Substitutions in a minibinder against a bS18 acetyltransferase

A phenylalanine on a strand of the target offers its aromatic ring to the binder, amid a surface rich in charged side chains. The target is [ribosomal protein bS18]-alanine N-acetyltransferase from a Porticoccaceae bacterium, possibly one domain of it, and the binder is a 74-residue minibinder.

Target sequence: MISFRSMQTDDLQDLLIIEQMNSFSPWTSSQFTEAHNYIYVLLCESVVIGFVALTQSYDQAELQNFSIHRDYQNLGYGKRLLDFAFQHLSRDVKTIFLEVRVSNFTAIRLYHNLGFEEIGNRRDYYQTEFGREDALIMSVDINGS

Starting binder: MKYANQLEELLARMKAEAPLFPDPIAFKLQILKEYLRIYRAAKRDKASDEEMAAMKEVQDQLKDLIDEFKAAHQ

Here is the predicted structure of the unmutated complex.
């Protein structure tokens, strides 16, 4: 059974595990704690298997981090988690921004399917095992903008 | 270079206005909002490759400004 809810303090260890399996520069415990109020989690049979950090400021939002447990990827759950999170944004929000590694083709494809467009890039923004990698900047208009 | 000039003006204004912003998220999102408006206008008006290259250079400076603000607020 798949379900969605806001992050709870007890989720922190599960989020760290998911982040470390999927990221070359994983968020720290402190970053998750600072973001606590704007993280939504994805559960399978009461086990946390994914999360999204989605902040807003006035009429804009930023998808700051998004990760699905490796064993649950490519099953449509990522789209469902993002749909849930976007539905909880204030109706005043008109645009969502995100940044993503240029090599993360699966995420970029998902974002395109959700209507995101490429609007720019950041050279050598992300750390990798052997150097640095560009970030792609994307945006989507929502709520009648 | 209408749109590249608009980005230069954005860069200068955001440098001056930085002390007025409460946190790095608000600062970044305001820059991205203004950038998107100018970027779309440039695309709609079919700005030349030369102008798009100039805009890219200013985009890099806007990103540096965002990073500087974030570092100052850690």
């Amino acid at each position: 059974m798949i379900s969605f809810r806001s992050m709870q303090t007890d989720d922190l260890q599960d989020l760290l595990i998911i982040e470390q399996m999927n990221s070359f520069s994983p968020w720290t415990s402190s970053q998750f704690t600072e973001a606590h109020n704007y993280i939504y989690v994805l559960l399978c049979e009461s086990v946390v298997i994914g999360f999204v950090a989605l902040t807003q400021s006035y009429d804009q939002a930023e998808l700051q981090n998004f990760s699905i447990h490796r064993d649950y990827q490519n099953l449509g759950y990522g789209k469902r988690l993002l749909d849930f999170a976007f539905q909880h944004l204030s109706r005043d929000v008109k645009t969502i921004f995100l940044e993503v590694r240029v090599s993360n083709f699966t995420a970029i494809r998902l974002y395109h399917n959700l209507g995101f467009e490429e609007i720019g890039n950041r050279r050598d923004y992300y750390q990798t095992e052997f150097g640095r990698e560009d970030a792609l900047i994307m945006s989507v208009d929502i709520n009648g903008s | 270079m209408k749109y590249a000039n608009q980005l230069e003006e954005l860069l200068a204004r955001m440098k001056a206005e930085a002390p007025l912003f409460p946190d790095p998220i608000a600062f970044k999102l305001q820059i991205l909002k203004e950038y998107l408006r100018i970027y779309r206008a440039a695309k709609r008006d079919k700005a030349s490759d030369e102008e798009m290259a100039a805009m890219k250079e200013v985009q890099d400076q806007l990103k540096d400004l965002i990073d500087e603000f974030k570092a100052a607020h850690q």

All structures and all shifts in binding described here are computed, and none is confirmed by experiment. Binder helix 2 lies against target Phe97 and Ile119, while helix 3 meets target Arg122 and Arg123. Each trial alters the binder and is compared with the parent, the best design so far.

Trial 1. Q: What do p.Leu32Ala and p.Tyr39Phe do in helix 2? A: The predicted effect is strongly negative. In the parent, Leu32 rests on target Phe97 and Tyr39 on target Ile119. The variant has no reliable modelled placement, so its contacts are unknown. Lost nonpolar bulk or the missing hydroxyl could be responsible.

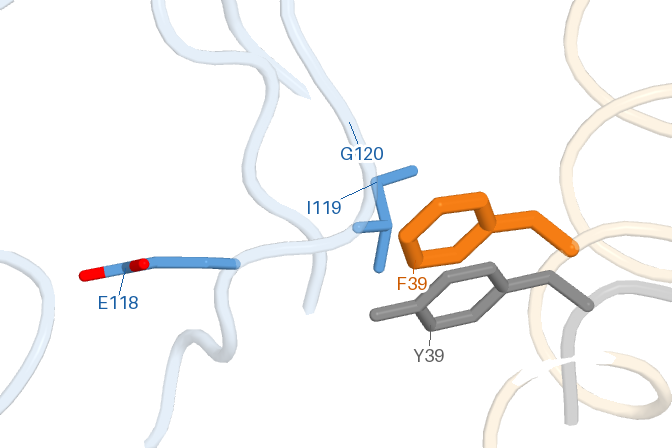
The p.Tyr39Phe site with target Glu118, Ile119 and Gly120; in close-ups, the old side chain is gray, the new one orange and the target's residues blue. Throughout, dashed lines are the polar contacts of just the one model drawn; the text counts only contacts that most of the models share.

Trial 2. Q: What if p.Leu32Ile accompanies p.Tyr39Phe? A: This is a far poorer predicted binder, again without a dependable pose. Isoleucine keeps leucine's size but branches nearer the backbone, which may fit target Phe97 badly. The shared p.Tyr39Phe could equally explain both results.

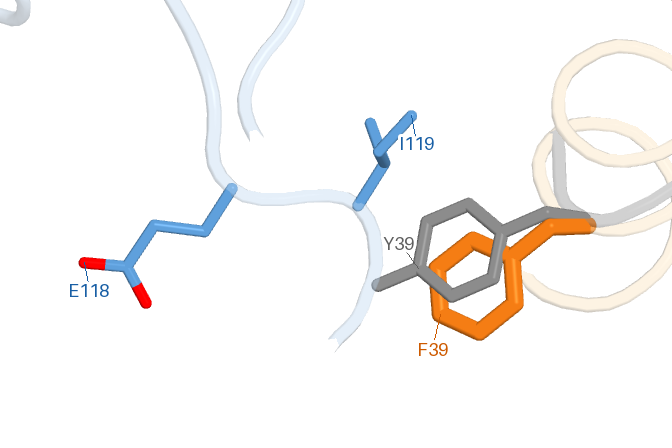
The p.Tyr39Phe site, overlaid on the parent's pose, with target Glu118 and Ile119.

Trial 3. Q: How do p.Leu29Asn and p.Leu32Val fare? A: The calculation strongly disfavors them and cannot place the binder convincingly. The parent's Leu29 lies against target Ser57, Gln60 and Ala61. Making it polar while shortening residue 32 plausibly weakens neighboring packing contacts.

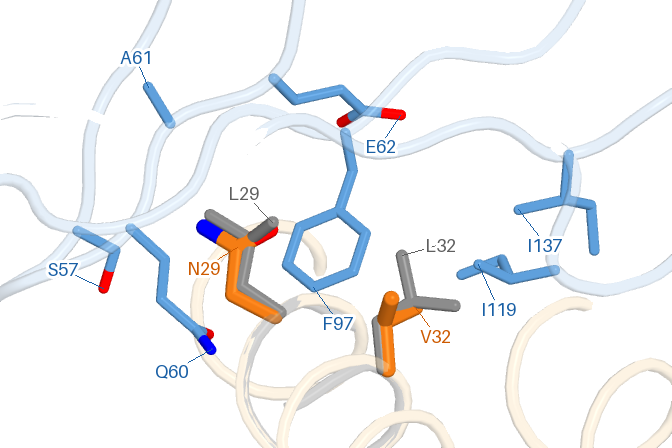
The p.Leu29Asn and p.Leu32Val sites, overlaid on the parent's pose, with target residues including Ser57, Gln60 and Phe97.

Trial 4. Q: What follows from p.Asp60Gln and p.Lys63Pro in helix 3? A: The pair is far superior by the score and becomes the parent. Binder Gln60 trades aspartate's salt bridge to target Arg123 for packing there, plus hydrogen bonds to Asn121 and the backbones of both. Binder Glu57 now pairs with Arg123, while Ile25 leaves target Thr55. Pro63 gives up lysine's bridge to target Glu99 but touches Arg122 without a like charge. Either substitution may help, although proline usually strains a helix.

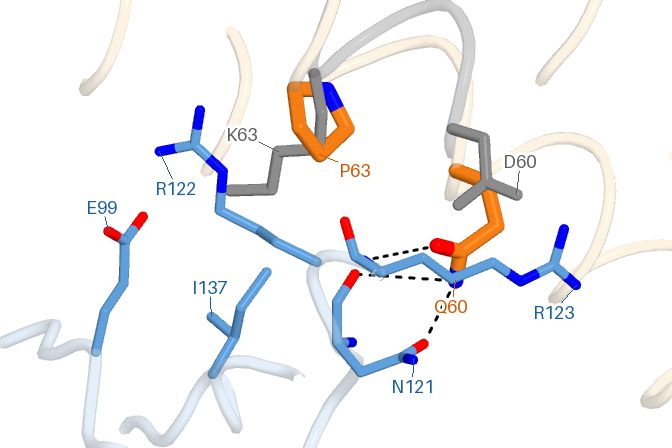
The p.Asp60Gln and p.Lys63Pro sites with target residues including Glu99, Asn121, Arg122 and Arg123.

Trial 5. Q: How does the design respond to p.Leu29Ile with p.Pro63Asp? A: It is a much poorer predicted binder. Ile29 keeps target Ser57 and Gln60 but loses Ala61, and Asp63 adds a salt bridge to target Arg122. Altered packing, or a carboxylate near target Glu99, may outweigh that bridge.

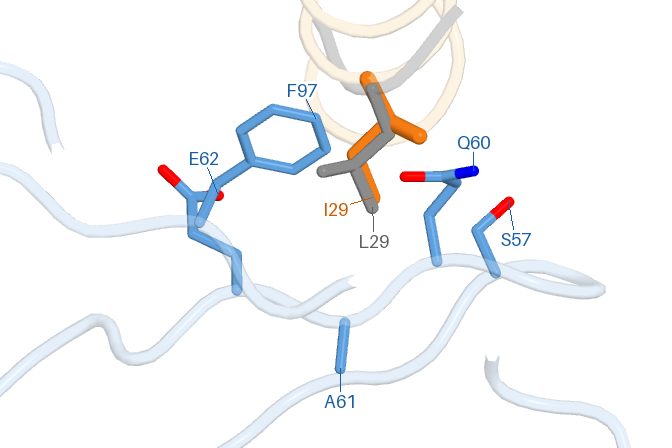
The p.Leu29Ile site with target residues including Ser57, Gln60 and Ala61.

Trial 6. Q: What does p.Pro63Phe do alone? A: Its predicted effect is positive, and it is carried forward. The ring keeps proline's contact with target Arg122 and also reaches Ile137, though binder Gln60 loses a hydrogen bond to target Asn121. Broader nonpolar packing and a more regular helix are likely reasons.

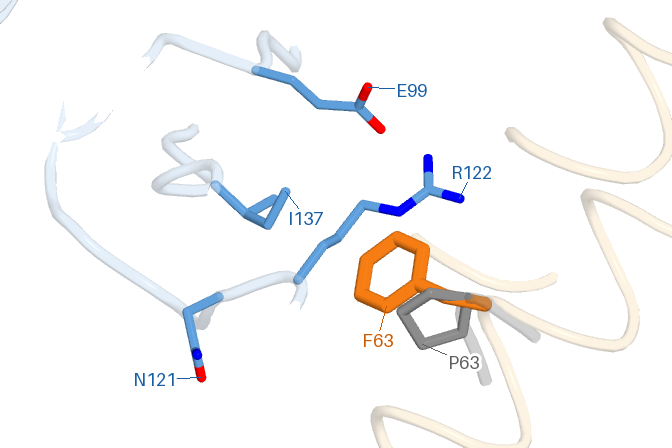
The p.Pro63Phe site with target Glu99, Asn121, Arg122 and Ile137.

Trial 7. Q: What comes of p.Ile25Thr with p.Lys56Asp? A: The predicted effect is about neutral, so the parent stays. In helix 2, Ile25's on-and-off packing against target Thr55 gives way to glancing contact with Thr55 and Gln64. In helix 3, Lys56 has no lasting partner, and Asp56 only grazes target Arg123. Both positions seem peripheral.

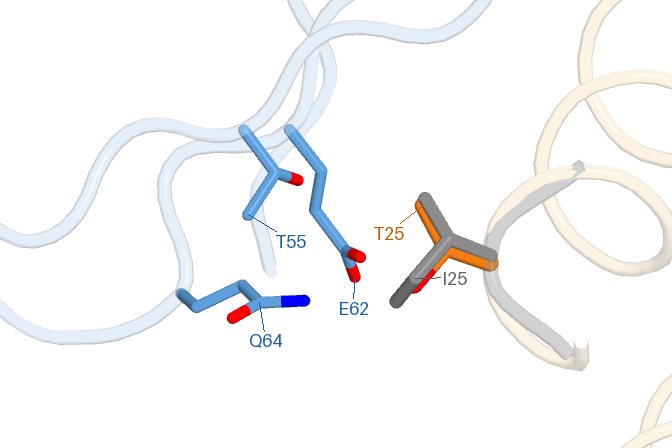
The p.Ile25Thr site with target Thr55, Glu62 and Gln64.

Trial 8. Q: How do p.Leu29Met and p.Glu57Asp compare with the parent? A: They are inferior by the score. Met29 loses target Ala61, but touches Ser57 and Glu62 and hydrogen-bonds through its backbone to target Gln60. The shorter Asp57 loses the salt bridge to target Arg123, a possible cost that cannot be separated from methionine's effect.

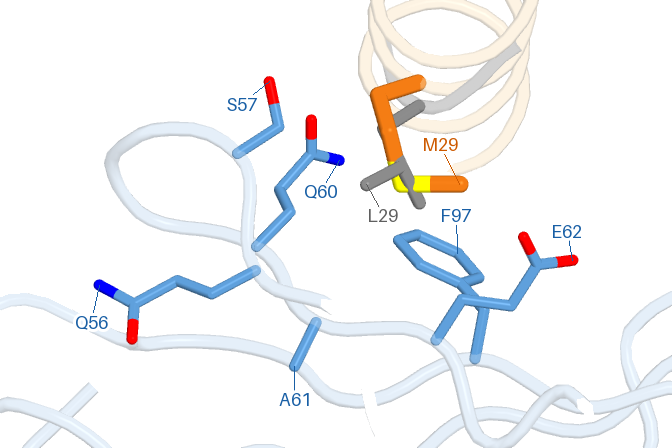
The p.Leu29Met site with target residues including Ser57, Gln60, Ala61 and Glu62.

Trial 9. Q: What happens with p.Leu36Trp in helix 2? A: The calculation strongly disfavors it. Trp36 keeps leucine's partners, target Phe97 and Ile119, adds packing on Glu117 and Ser139, and hydrogen-bonds to Ser139 and Asp141. Binder Arg40, however, loses its bridge to target Glu117. The large ring may crowd the site, so extra contacts need not mean a better fit.

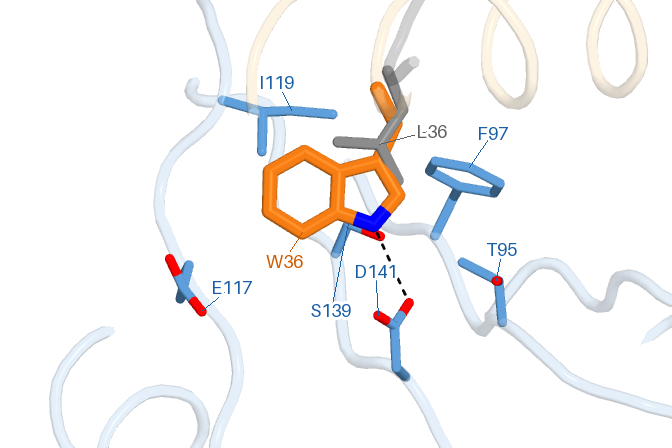
The p.Leu36Trp site with target residues including Phe97, Glu117, Ser139 and Asp141.

Trial 10. Q: What is the effect of p.Lys28Tyr with p.Phe63Gln? A: The prediction is strongly negative. In helix 2, Tyr28 replaces lysine's salt bridges to target Glu62 and Glu99 with packing and a hydrogen bond to Glu99. Gln63 still touches target Arg122 and Ile137, and hydrogen-bonds to Arg122. These bonds probably cannot repay the lost charge, the lost ring, or both.

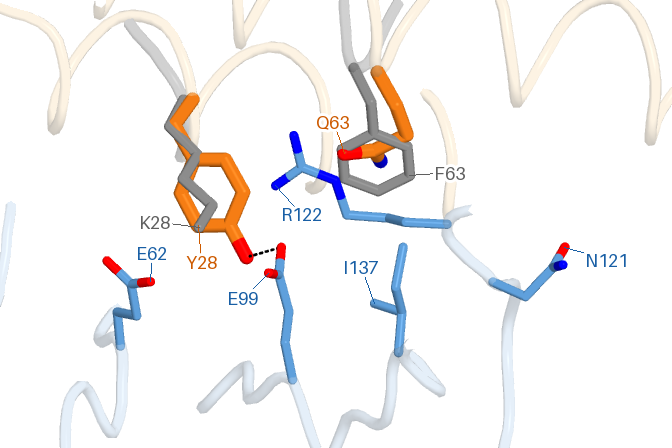
The p.Phe63Gln and p.Lys28Tyr sites with target residues including Glu62, Glu99, Arg122 and Ile137.

Trial 11. Q: What about p.Lys56Asp with p.Gln59Arg in helix 3? A: The calculation favors this pair, which becomes the parent. Arg59 keeps glutamine's contacts with target Gly120 and the Asn121 backbone and adds a hydrogen bond to Asn121, as does binder Gln60. Asp56 again just brushes target Arg123. The richer bonding may explain the gain, but neither substitution is tested alone.

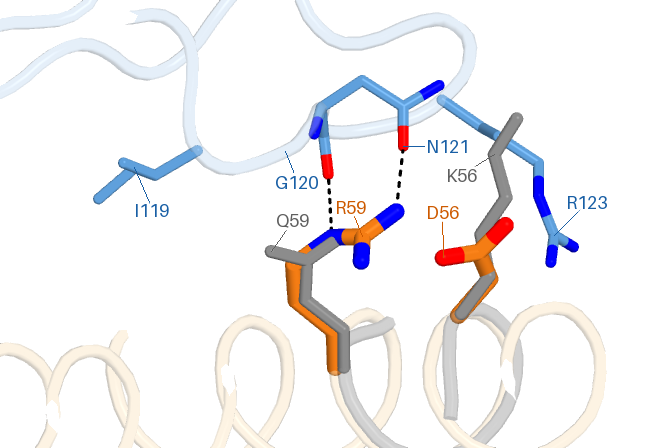
The p.Gln59Arg and p.Lys56Asp sites with target Ile119, Gly120, Asn121 and Arg123.

Trial 12. Q: How does p.Arg40Asn fare alongside p.Arg59Gln? A: The result is a poorer predicted binder. In helix 2, Asn40 loses arginine's salt bridges to target Glu117 and Asp141 and finds no stable partner. Gln59 gives up the added bond to target Asn121. Either loss could matter.

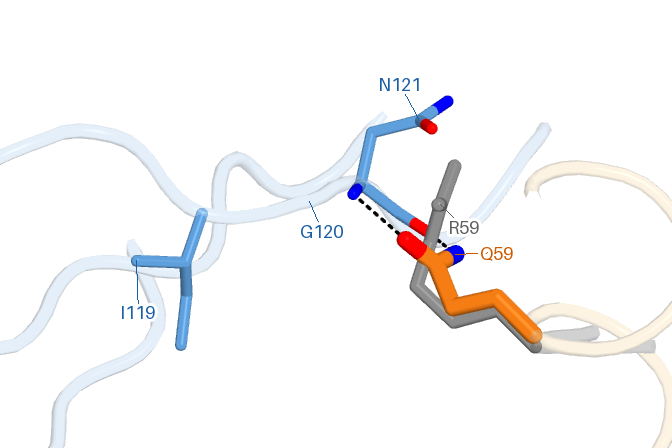
The p.Arg59Gln site with target Ile119, Gly120 and Asn121.

Trial 13. Q: What do p.Tyr35Leu and p.Asp56His bring? A: The variant is far inferior by the score. Tyr35 in helix 2 packs against target Ile119 and hydrogen-bonds to its backbone, whereas Leu35 does neither. His56 bonds to target Asn121 and Arg123, but binder Arg59 and Gln60 each lose a bond to Asn121. The missing tyrosine, the disturbed network, or both may be responsible.

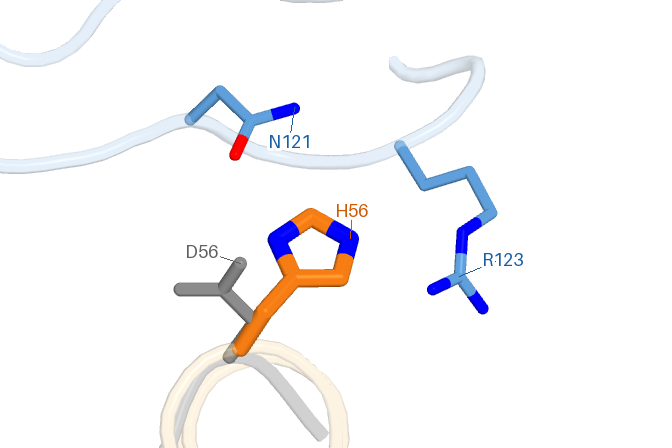
The p.Asp56His site with target Asn121 and Arg123.

Trial 14. Q: What does p.Lys33Val do in helix 2? A: The score is essentially unchanged, and the parent stays. Valine drops the salt bridge to target Asp59 and keeps touching target Gln60, while it and binder Leu29 gain contact with target Phe97. New packing may offset the lost charge pair.

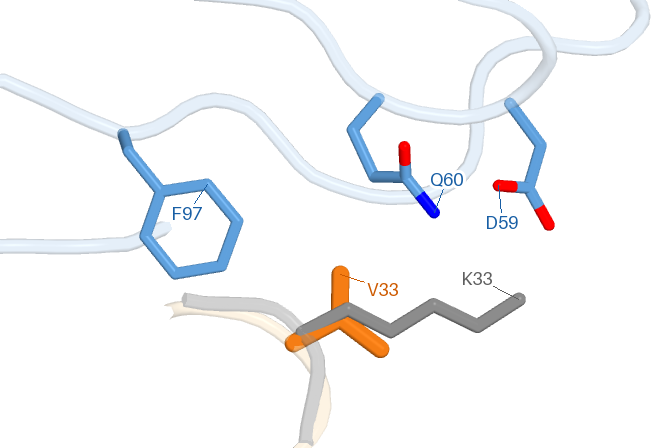
The p.Lys33Val site with target Asp59, Gln60 and Phe97.

Trial 15. Q: How are p.Leu29Val and p.Leu36Phe received? A: They are heavily disfavored by the calculation, and no trustworthy pose emerges. Valine may fall short of Leu29's partners, target Ser57, Gln60 and Ala61. Phenylalanine, like tryptophan, may be too bulky beside target Phe97 and Ile119.

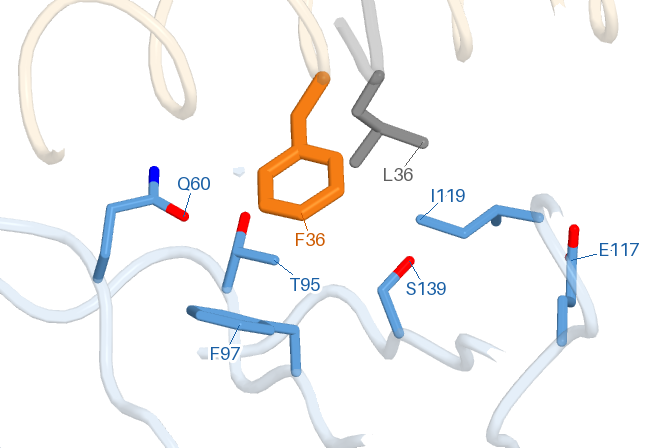
The p.Leu36Phe site with target residues including Phe97, Glu117 and Ile119.

Trial 16. Q: What results from p.Arg59Phe with p.Phe63Trp? A: Predicted binding is about level, so neither is kept. Phe59 loses the hydrogen bonds to target Asn121 but packs against Gly120 and Ile137. Trp63 adds target Glu99 to its Arg122 and Ile137 contacts. Aromatic packing may compensate for the lost bonds.

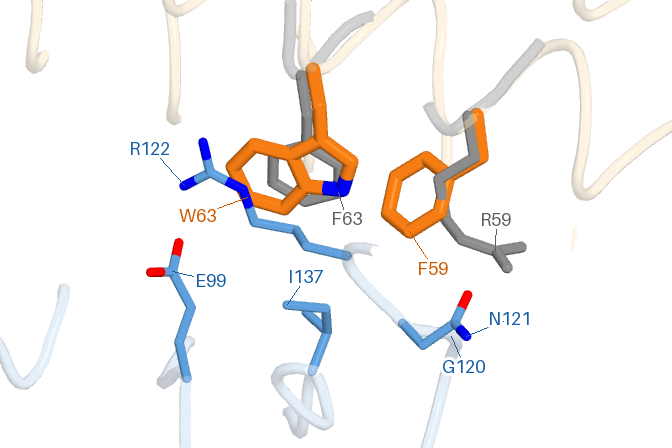
The p.Phe63Trp and p.Arg59Phe sites with target residues including Gly120, Asn121, Arg122 and Ile137.

Trial 17. Q: What does p.Arg40Lys do? A: The calculation is indifferent, and the parent stays. Lysine keeps the salt bridge to target Asp141 but not the one to Glu117, suggesting that one bridge suffices here.

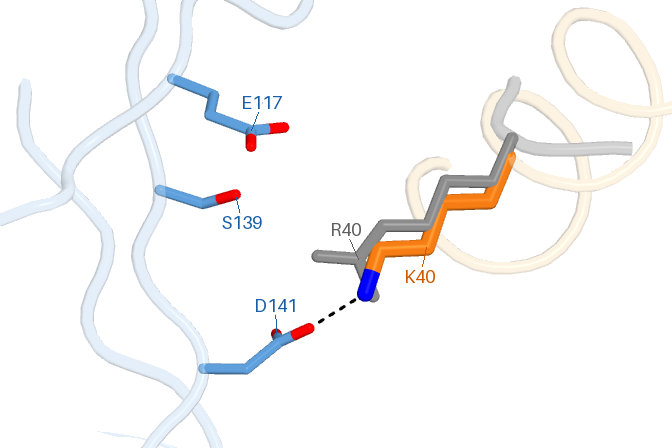
The p.Arg40Lys site with target Glu117, Ser139 and Asp141.

The best design comes from trial 11 and carries p.Lys56Asp, p.Gln59Arg, p.Asp60Gln and p.Lys63Phe. It is a far better predicted binder than the start, with a confidently modelled interface.

Final binder: MKYANQLEELLARMKAEAPLFPDPIAFKLQILKEYLRIYRAAKRDKASDEEMAAMDEVRQQLFDLIDEFKAAHQ

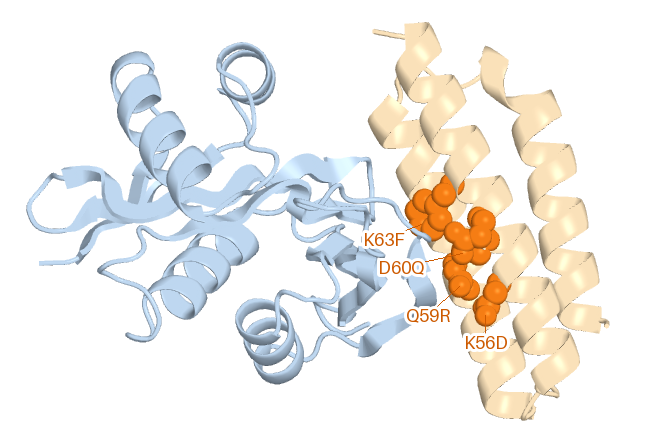
The whole final complex, with the target pale blue, the binder pale orange and side chains that differ from the start as orange spheres.

On helix 2, the predictions favor keeping Leu29 against target Ser57, Gln60 and Ala61, Leu32 and Leu36 against Phe97, and Tyr35 and Tyr39 against Ile119. They also favor positive residues facing the target's acids: Lys28 at Glu62 and Glu99, and arginine or lysine at position 40 near Asp141. Of these positions, only 36 and 40 are varied alone. Binder positions 25 and 33 appear more tolerant.

On helix 3, the predictions favor an aromatic ring at position 63 against target Arg122 and Ile137, Arg59 and Gln60 bonding around target Asn121, and Glu57 reaching target Arg123. They argue against bulky rings at binder position 36 and, less certainly, against replacing Leu29, Leu32 or either tyrosine, uncharged residues at 28 or 40, and polar residues at 63.